Researcher: The target is a bacterial protein containing a glycosyl-hydrolase 97 C-terminal oligomerisation domain, and we may have just one domain of it.

Target sequence: MHFAERRGDTTWAHQIASFAIFDSPLLTMAAHPQAVLDNPAADVIKSIPAVWDETIVLPVSGIGELAIFARRTGEVWFLAAMCGPRARTIQVPLSFLGNAQYKASLVRDDKQKADAVVLENKTVQRSDSLTIEMTDGGGFVGRFVAWASRP

Starting minibinder, 66 residues: GKTVTPDPLFENDNVAWYELRVTDDDDDDDDEYYLVRVKNPKESKLVVTVDDDDGDGDVVISLEPV

Predicted starting complex, target first:
Amino acid sequence: MHFAERRGDTTWAHQIASFAIFDSPLLTMAAHPQAVLDNPAADVIKSIPAVWDETIVLPVSGIGELAIFARRTGEVWFLAAMCGPRARTIQVPLSFLGNAQYKASLVRDDKQKADAVVLENKTVQRSDSLTIEMTDGGGFVGRFVAWASRP
Amino acid sequence: GKTVTPDPLFENDNVAWYELRVTDDDDDDDDEYYLVRVKNPKESKLVVTVDDDDGDGDVVISLEPV
């Protein structure tokens, strides 16, 4: 199941998250490609892989309302979320991460513009939790790359 | 009718990205644009068709094996 049937009602973060959540070999986003590929999240978007080594469907997921996946390729983790028509704020434990410090690149909804994203960079570890605030028809993608071995 | 032009943008890690430009020959307005991602482009090719069954000319995209 997917929520693409109402593309005008979803944010860019939602549509980008669909590239990490849907297993379809053919995915689309209704946007001018230059506007998407020139935004600050372009490196994250381009790095979303075709094949995943591990997938965890997080327990707060619900059919037609909320999808939250943690997926891994090699040592890189992605956390992707898509909500339905109503805005959601959720807390997501990062216990899917390995025992290391990670550089997190977080692609979030822009609360003022559905056709934009906000990029946040921070260092996290598996004991942390993230607050994900999604607007109506919103989404989220986080990429987590190991920074250093544990002290 | 509609004309659909797929234009390759870039590839990485077994994905290929395309710009899909949809031009309506009956409409002098702006084209529509889509970003399309195809997994495993060496094994699948993007196929674009226009479905004229209802006279509106819906654009349909799919994959076929190479």

What is the site like?

Modeller: It is largely hydrophobic. The target offers a strand from Leu26 to Ala30, flanking loops, and helical residues including Phe19, Pro33, Val36 and Leu37. The binder's third strand pairs with that target strand through backbone hydrogen bonds. Every structure and outcome here is computed, with nothing measured in a lab.

Researcher: Should I worry that Y34F might wreck binding?

Modeller: No, predicted binding barely moves. This third-strand ring still meets the target's Ala30 and, like binder Ile61, now reaches its Phe3. The hydroxyl seems dispensable. The starting design remains our reference, the best so far.

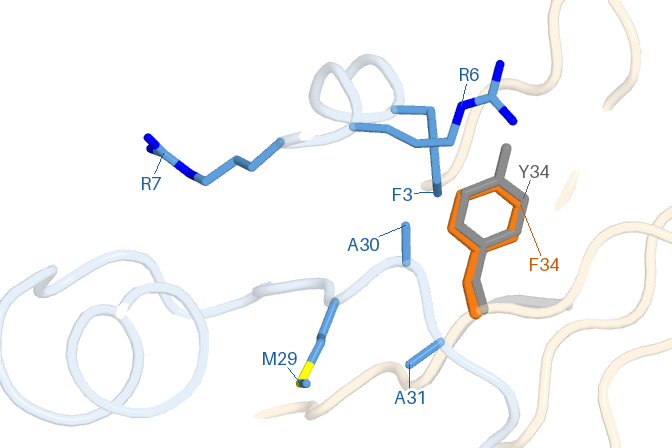
Y34F near target Phe3 and Ala30, with the old side chain gray, the new one orange and target residues blue. Only one of the repeated predictions is pictured each time, with dashes for its possible hydrogen bonds; the description keeps to bonds found in a majority of the models.

Researcher: Is Y33S/L35R/R37Q/L63M a weaker or stronger partner?

Modeller: Much weaker, it appears, with no reliable placement. In the reference, binder Leu35 lies against the target's Pro33 and Val36, while Arg37 hydrogen-bonds to the backbone of the target's Phe19 and Ile48. Burying a charge at 35 or shortening 37 could be costly, but this trial isolates no replacement.

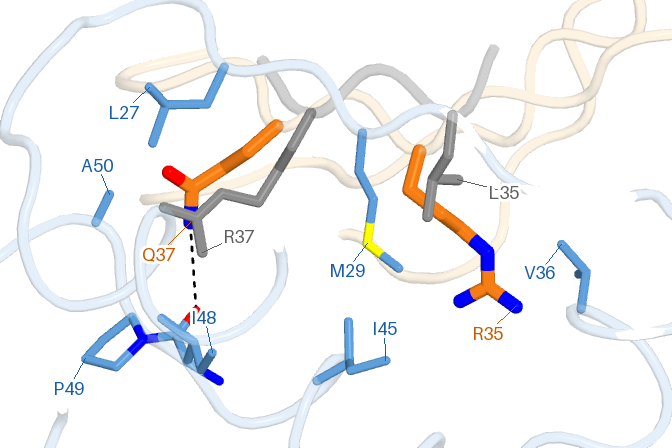
L35R and R37Q among target Leu27, Met29, Val36 and Ile48.

Researcher: Does Y33W/V36I/L63V weaken the interaction?

Modeller: No, it is essentially unaffected in the prediction. Binder Trp33 keeps the target's His32 and Pro33 and adds a backbone hydrogen bond to Ala31. Ile36 still meets target Thr28, and Val63 retains only Leu26. Binder Leu9 and Leu35 lose target Pro33, so gains and losses may cancel.

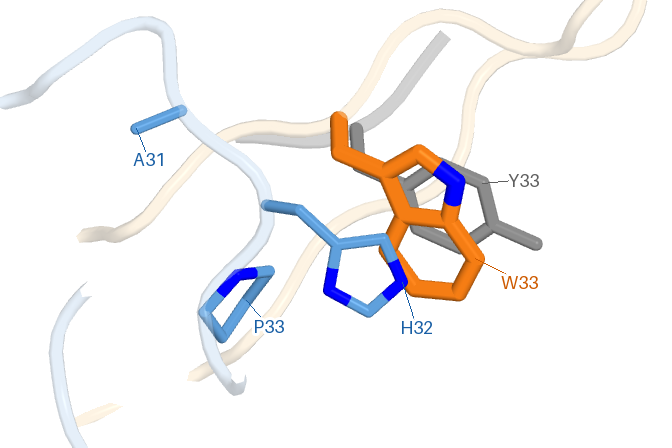
Y33W beside target Ala31, His32 and Pro33.

Researcher: Does L63Y bind more tightly or more loosely than the reference?

Modeller: More loosely, by prediction. Leu63, on the binder's fifth strand, rests against the target's Pro25 and Leu26. The tyrosine variant has no dependable pose, perhaps because a long, polar-tipped ring fits poorly there.

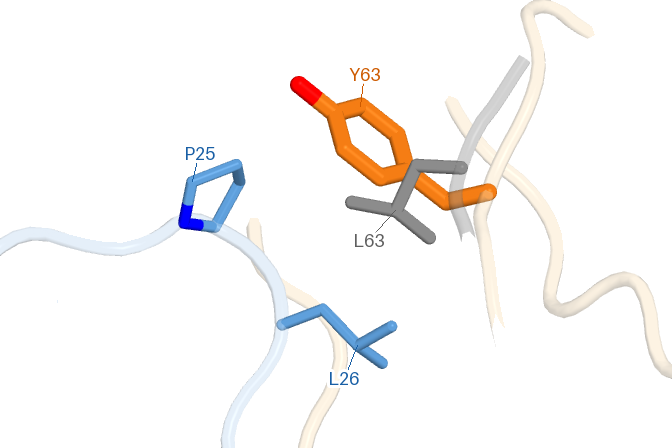
L63Y next to target Pro25 and Leu26.

Researcher: Is D13E an upgrade?

Modeller: More of a predicted sidegrade. This binder loop residue keeps its charge and has no lasting target contact in either form. Binder Leu35 slips off target Pro33 at no apparent cost.

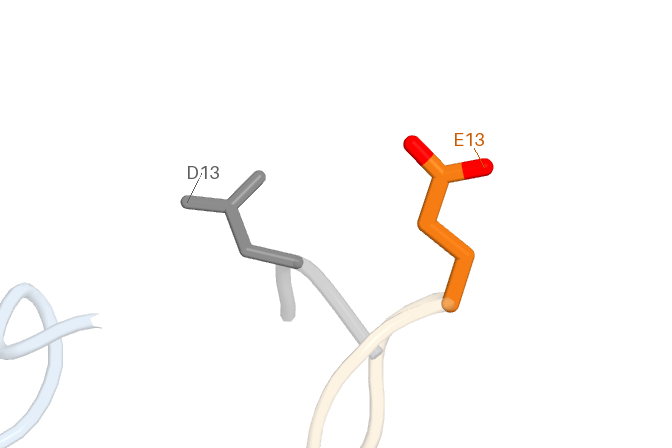
D13E, with the old binder laid onto the new pose and no target residue close enough to draw.

Researcher: Up, down or flat: how does V38T affect binding?

Modeller: Up, as modelled, making it the new reference. Both side chains are beta-branched, suiting the binder's third strand, and both only graze target Pro25 and Leu26. Binder Arg37 gains target Ala50 and Ile61 gains Phe3, so the benefit may be indirect.

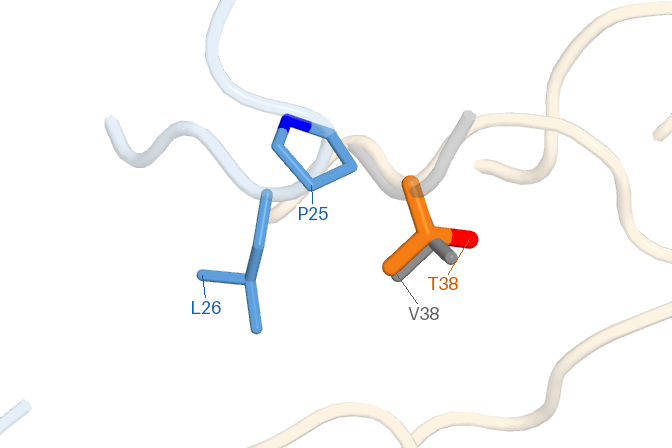
V38T near target Pro25 and Leu26.

Researcher: I'm worried about E19L/V36Y/L63Y. Should I be?

Modeller: Yes, binding is predicted to worsen sharply, and the pose becomes uncertain. In the reference, binder Glu19 touches target Pro33, and binder Val36 meets Leu26 and Thr28. Tyrosine might crowd that strand, and L63Y has already fared poorly alone, but the blame cannot be divided.

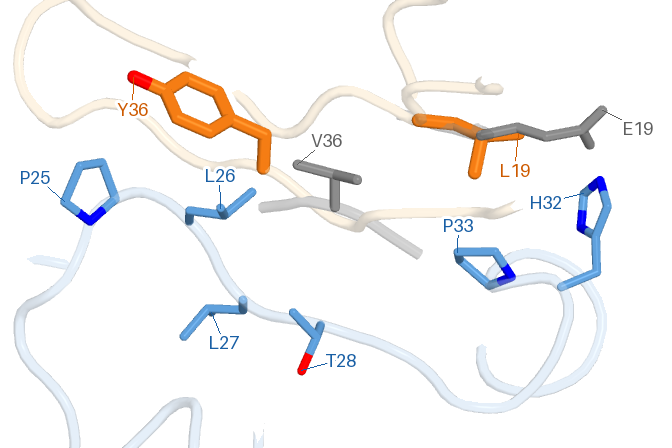
V36Y and E19L with target Leu26, Thr28 and Pro33.

Researcher: Does L20E/R37Q/I61V/L63F make a weaker or stronger partner?

Modeller: Weaker, the prediction suggests, with no trustworthy arrangement. Binder Leu20 has no regular target contact, while Ile61 and Leu63 cover target Phe3, Leu26 and Pro25. Glutamine at 37 may fall short of the backbone that arginine reaches, though any of these replacements could contribute.

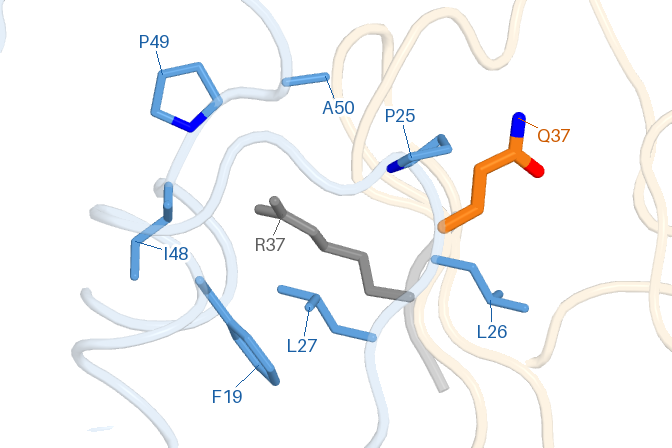
R37Q among target Phe19, Leu27, Ile48 and Ala50.

Researcher: Does L9W weaken the interaction?

Modeller: Yes, greatly, in the model. Leu9, on the binder's first strand, touches the target's Pro33. Tryptophan may be too bulky in these surroundings, but no credible pose emerges to show that.

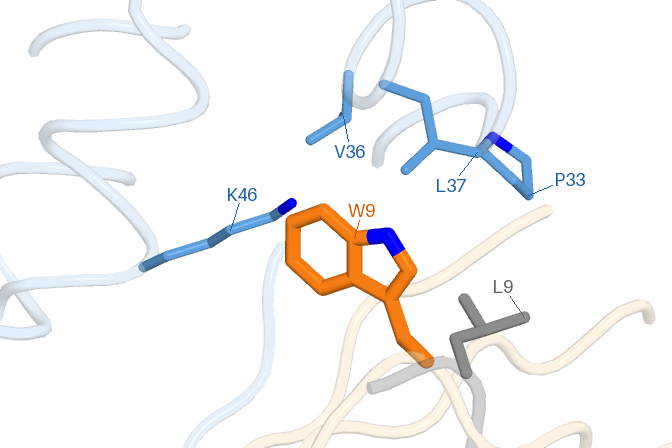
L9W near target Pro33, Val36, Leu37 and Lys46.

Researcher: And L9W/E19F/R37K, tighter or looser?

Modeller: Far tighter, by prediction, and it becomes the reference. Binder Trp9 now spreads over the target's helical Val36, Leu37, Ala42, Ile45 and Lys46. On the second strand, the binder's new Phe19 covers target Pro33, Val36 and Leu37, a nonpolar patch that should suit it better than glutamate. Binder Lys37 hydrogen-bonds to the backbone of target Phe19 and Pro49, and binder Asn14 engages Val51. Since L9W alone does badly, its fit apparently depends on one or both companions.

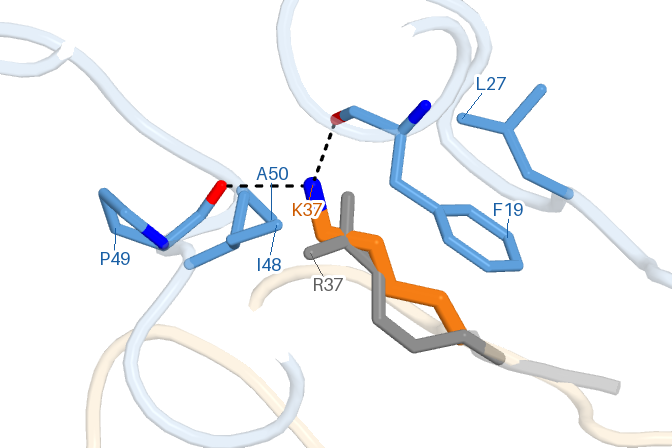
R37K among target Phe19, Leu27, Ile48, Pro49 and Ala50.

Researcher: Is Y34F/V36I/T38V/S44A an upgrade?

Modeller: Yes, a predicted upgrade, and all of it carries forward. The contacts don't explain why. Binder Phe34 only skims target Met29 to Ala31, Ile36 keeps Thr28, Val38 brushes Pro25 and Leu26, and fourth-strand Ala44 makes no stable contact. Valine's return suggests that threonine at 38 is not essential.

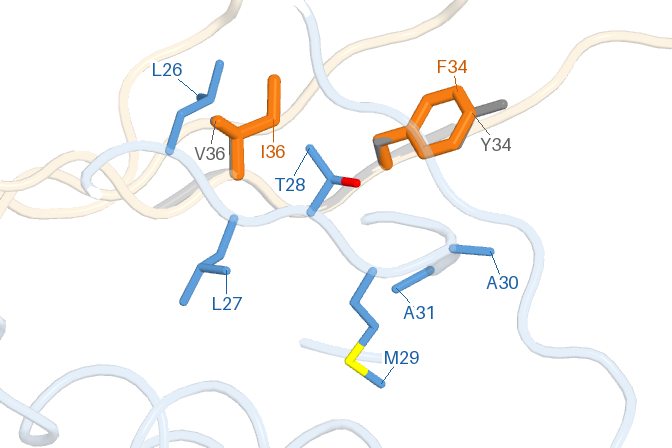
Y34F and V36I along the target from Leu26 to Ala31.

Researcher: Up, down or flat for K37H?

Modeller: Down, steeply, as computed. Histidine keeps the strand pairing with target Leu27 but loses Ala50 and the hydrogen bonds to the backbone of target Phe19 and Pro49. It probably lacks lysine's reach and reliable positive charge. Binder Asn14 and Trp17 also lose hydrogen bonds, although Lys39 gains one to target Phe22.

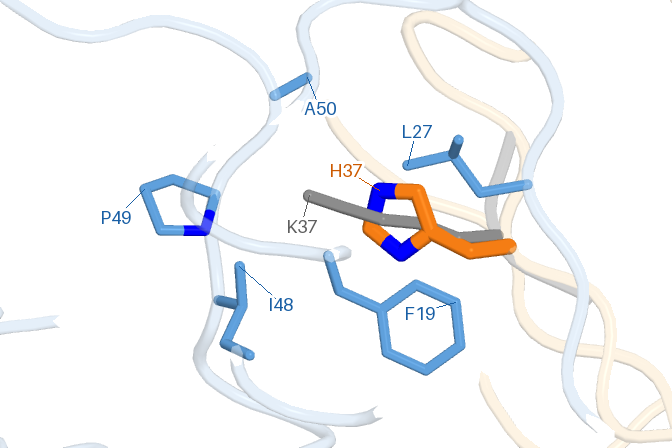
K37H among target Phe19, Leu27, Pro49 and Ala50.

Researcher: Might V38W wreck binding?

Modeller: No, it is expected to leave binding about the same. Tryptophan settles against target Leu26, which valine only brushes, while binder Lys37 loses its packing against target Leu27. There seems to be room for bulk, but little reward, so valine stays.

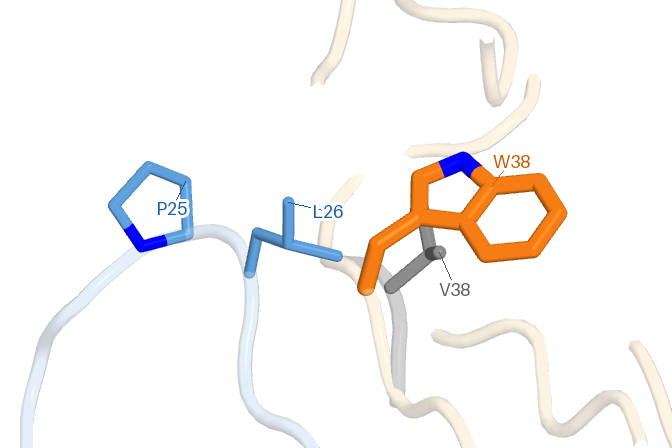
V38W beside target Pro25 and Leu26.

Researcher: Is W9Q/Y33L/F34V/K37W weaker or stronger?

Modeller: Far weaker, it appears, and its position on the target is unresolved. The binder gives up Trp9's broad hydrophobic surface, Tyr33's ring against target His32 and Pro33, and Lys37's amino group. Each loss is a plausible cause, and this trial cannot separate them.

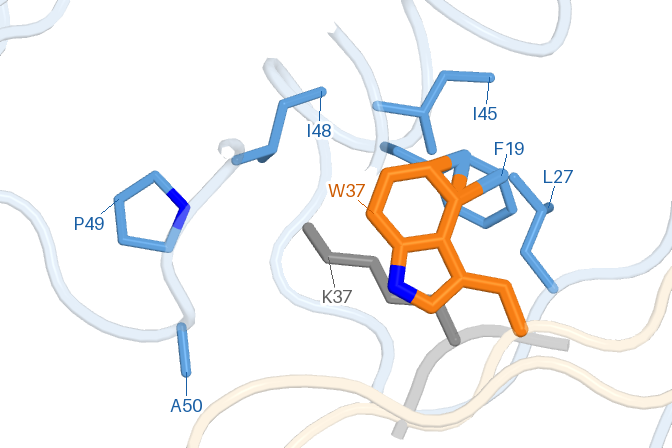
K37W among target Phe19, Leu27, Ile48 and Pro49.

Researcher: Does F34M/V38H/K39V weaken the interaction?

Modeller: Yes, markedly, in the prediction. Along the binder's third strand, Met34 shifts to target Thr28, His38 scarcely reaches Pro25, and Val39 keeps the backbone bond to Pro25 but loses Val51. Binder Asn14 and Trp17 lose hydrogen bonds too. Lysine's length at 39 may support that end of the interface, but it is not tested alone.

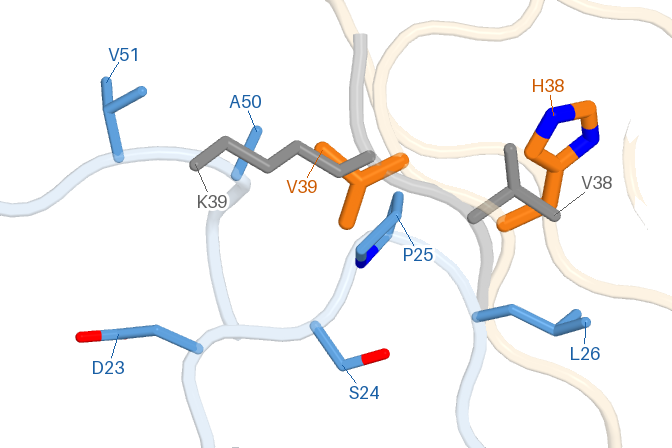
K39V and V38H near target Pro25, Leu26, Ala50 and Val51.

Researcher: Does W17V bind more tightly or more loosely?

Modeller: Much more loosely, as modelled. Trp17, on the binder's second strand, lies against target Phe19, Ile45 and Lys46 and hydrogen-bonds to the Lys46 backbone. Valine, small and without a side-chain donor, keeps none of this. Binder Trp9, Asn14 and Lys37 also lose contacts, suggesting that the indole steadies its neighbours.

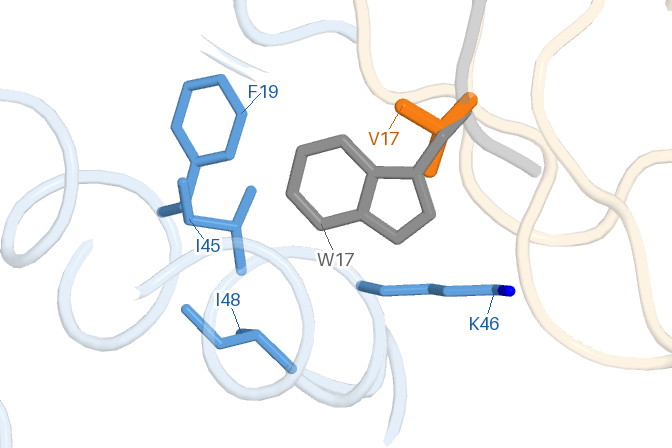
W17V near target Phe19, Ile45, Lys46 and Ile48.

Researcher: Which design comes out best?

Modeller: The one carrying L9W/E19F/Y34F/V36I/R37K/S44A, with position 38 back at valine. It has a confidently modelled interface and is predicted to bind far better than the start.

Final sequence: GKTVTPDPWFENDNVAWYFLRVTDDDDDDDDEYFLIKVKNPKEAKLVVTVDDDDGDGDVVISLEPV

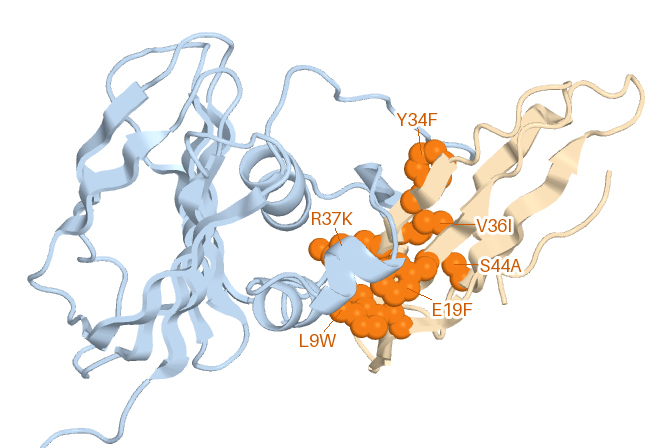
The final complex, with the target pale blue, the binder pale orange and side chains that differ from the start as orange spheres.

Researcher: What does this target want from a binder?

Modeller: The predictions favor a strand paired with the target's backbone through binder positions 33, 35, 37 and 39, backed by aromatic cover for the target's helices. That means Trp17, plus Trp9 accompanied by binder Phe19 and Lys37. Position 37 appears to need a long, positive side chain that reaches the target's backbone. The best design also keeps an aromatic at 33, leucine at 35, lysine at 39, and Asn14 bonded to the target's Ala50 and Val51 backbone.

Binder positions 13, 34 and 38 tolerate some change. The predictions argue against valine at 17, histidine at 37, tyrosine in place of the compact hydrophobic residue at 63, and tryptophan introduced at 9 on its own.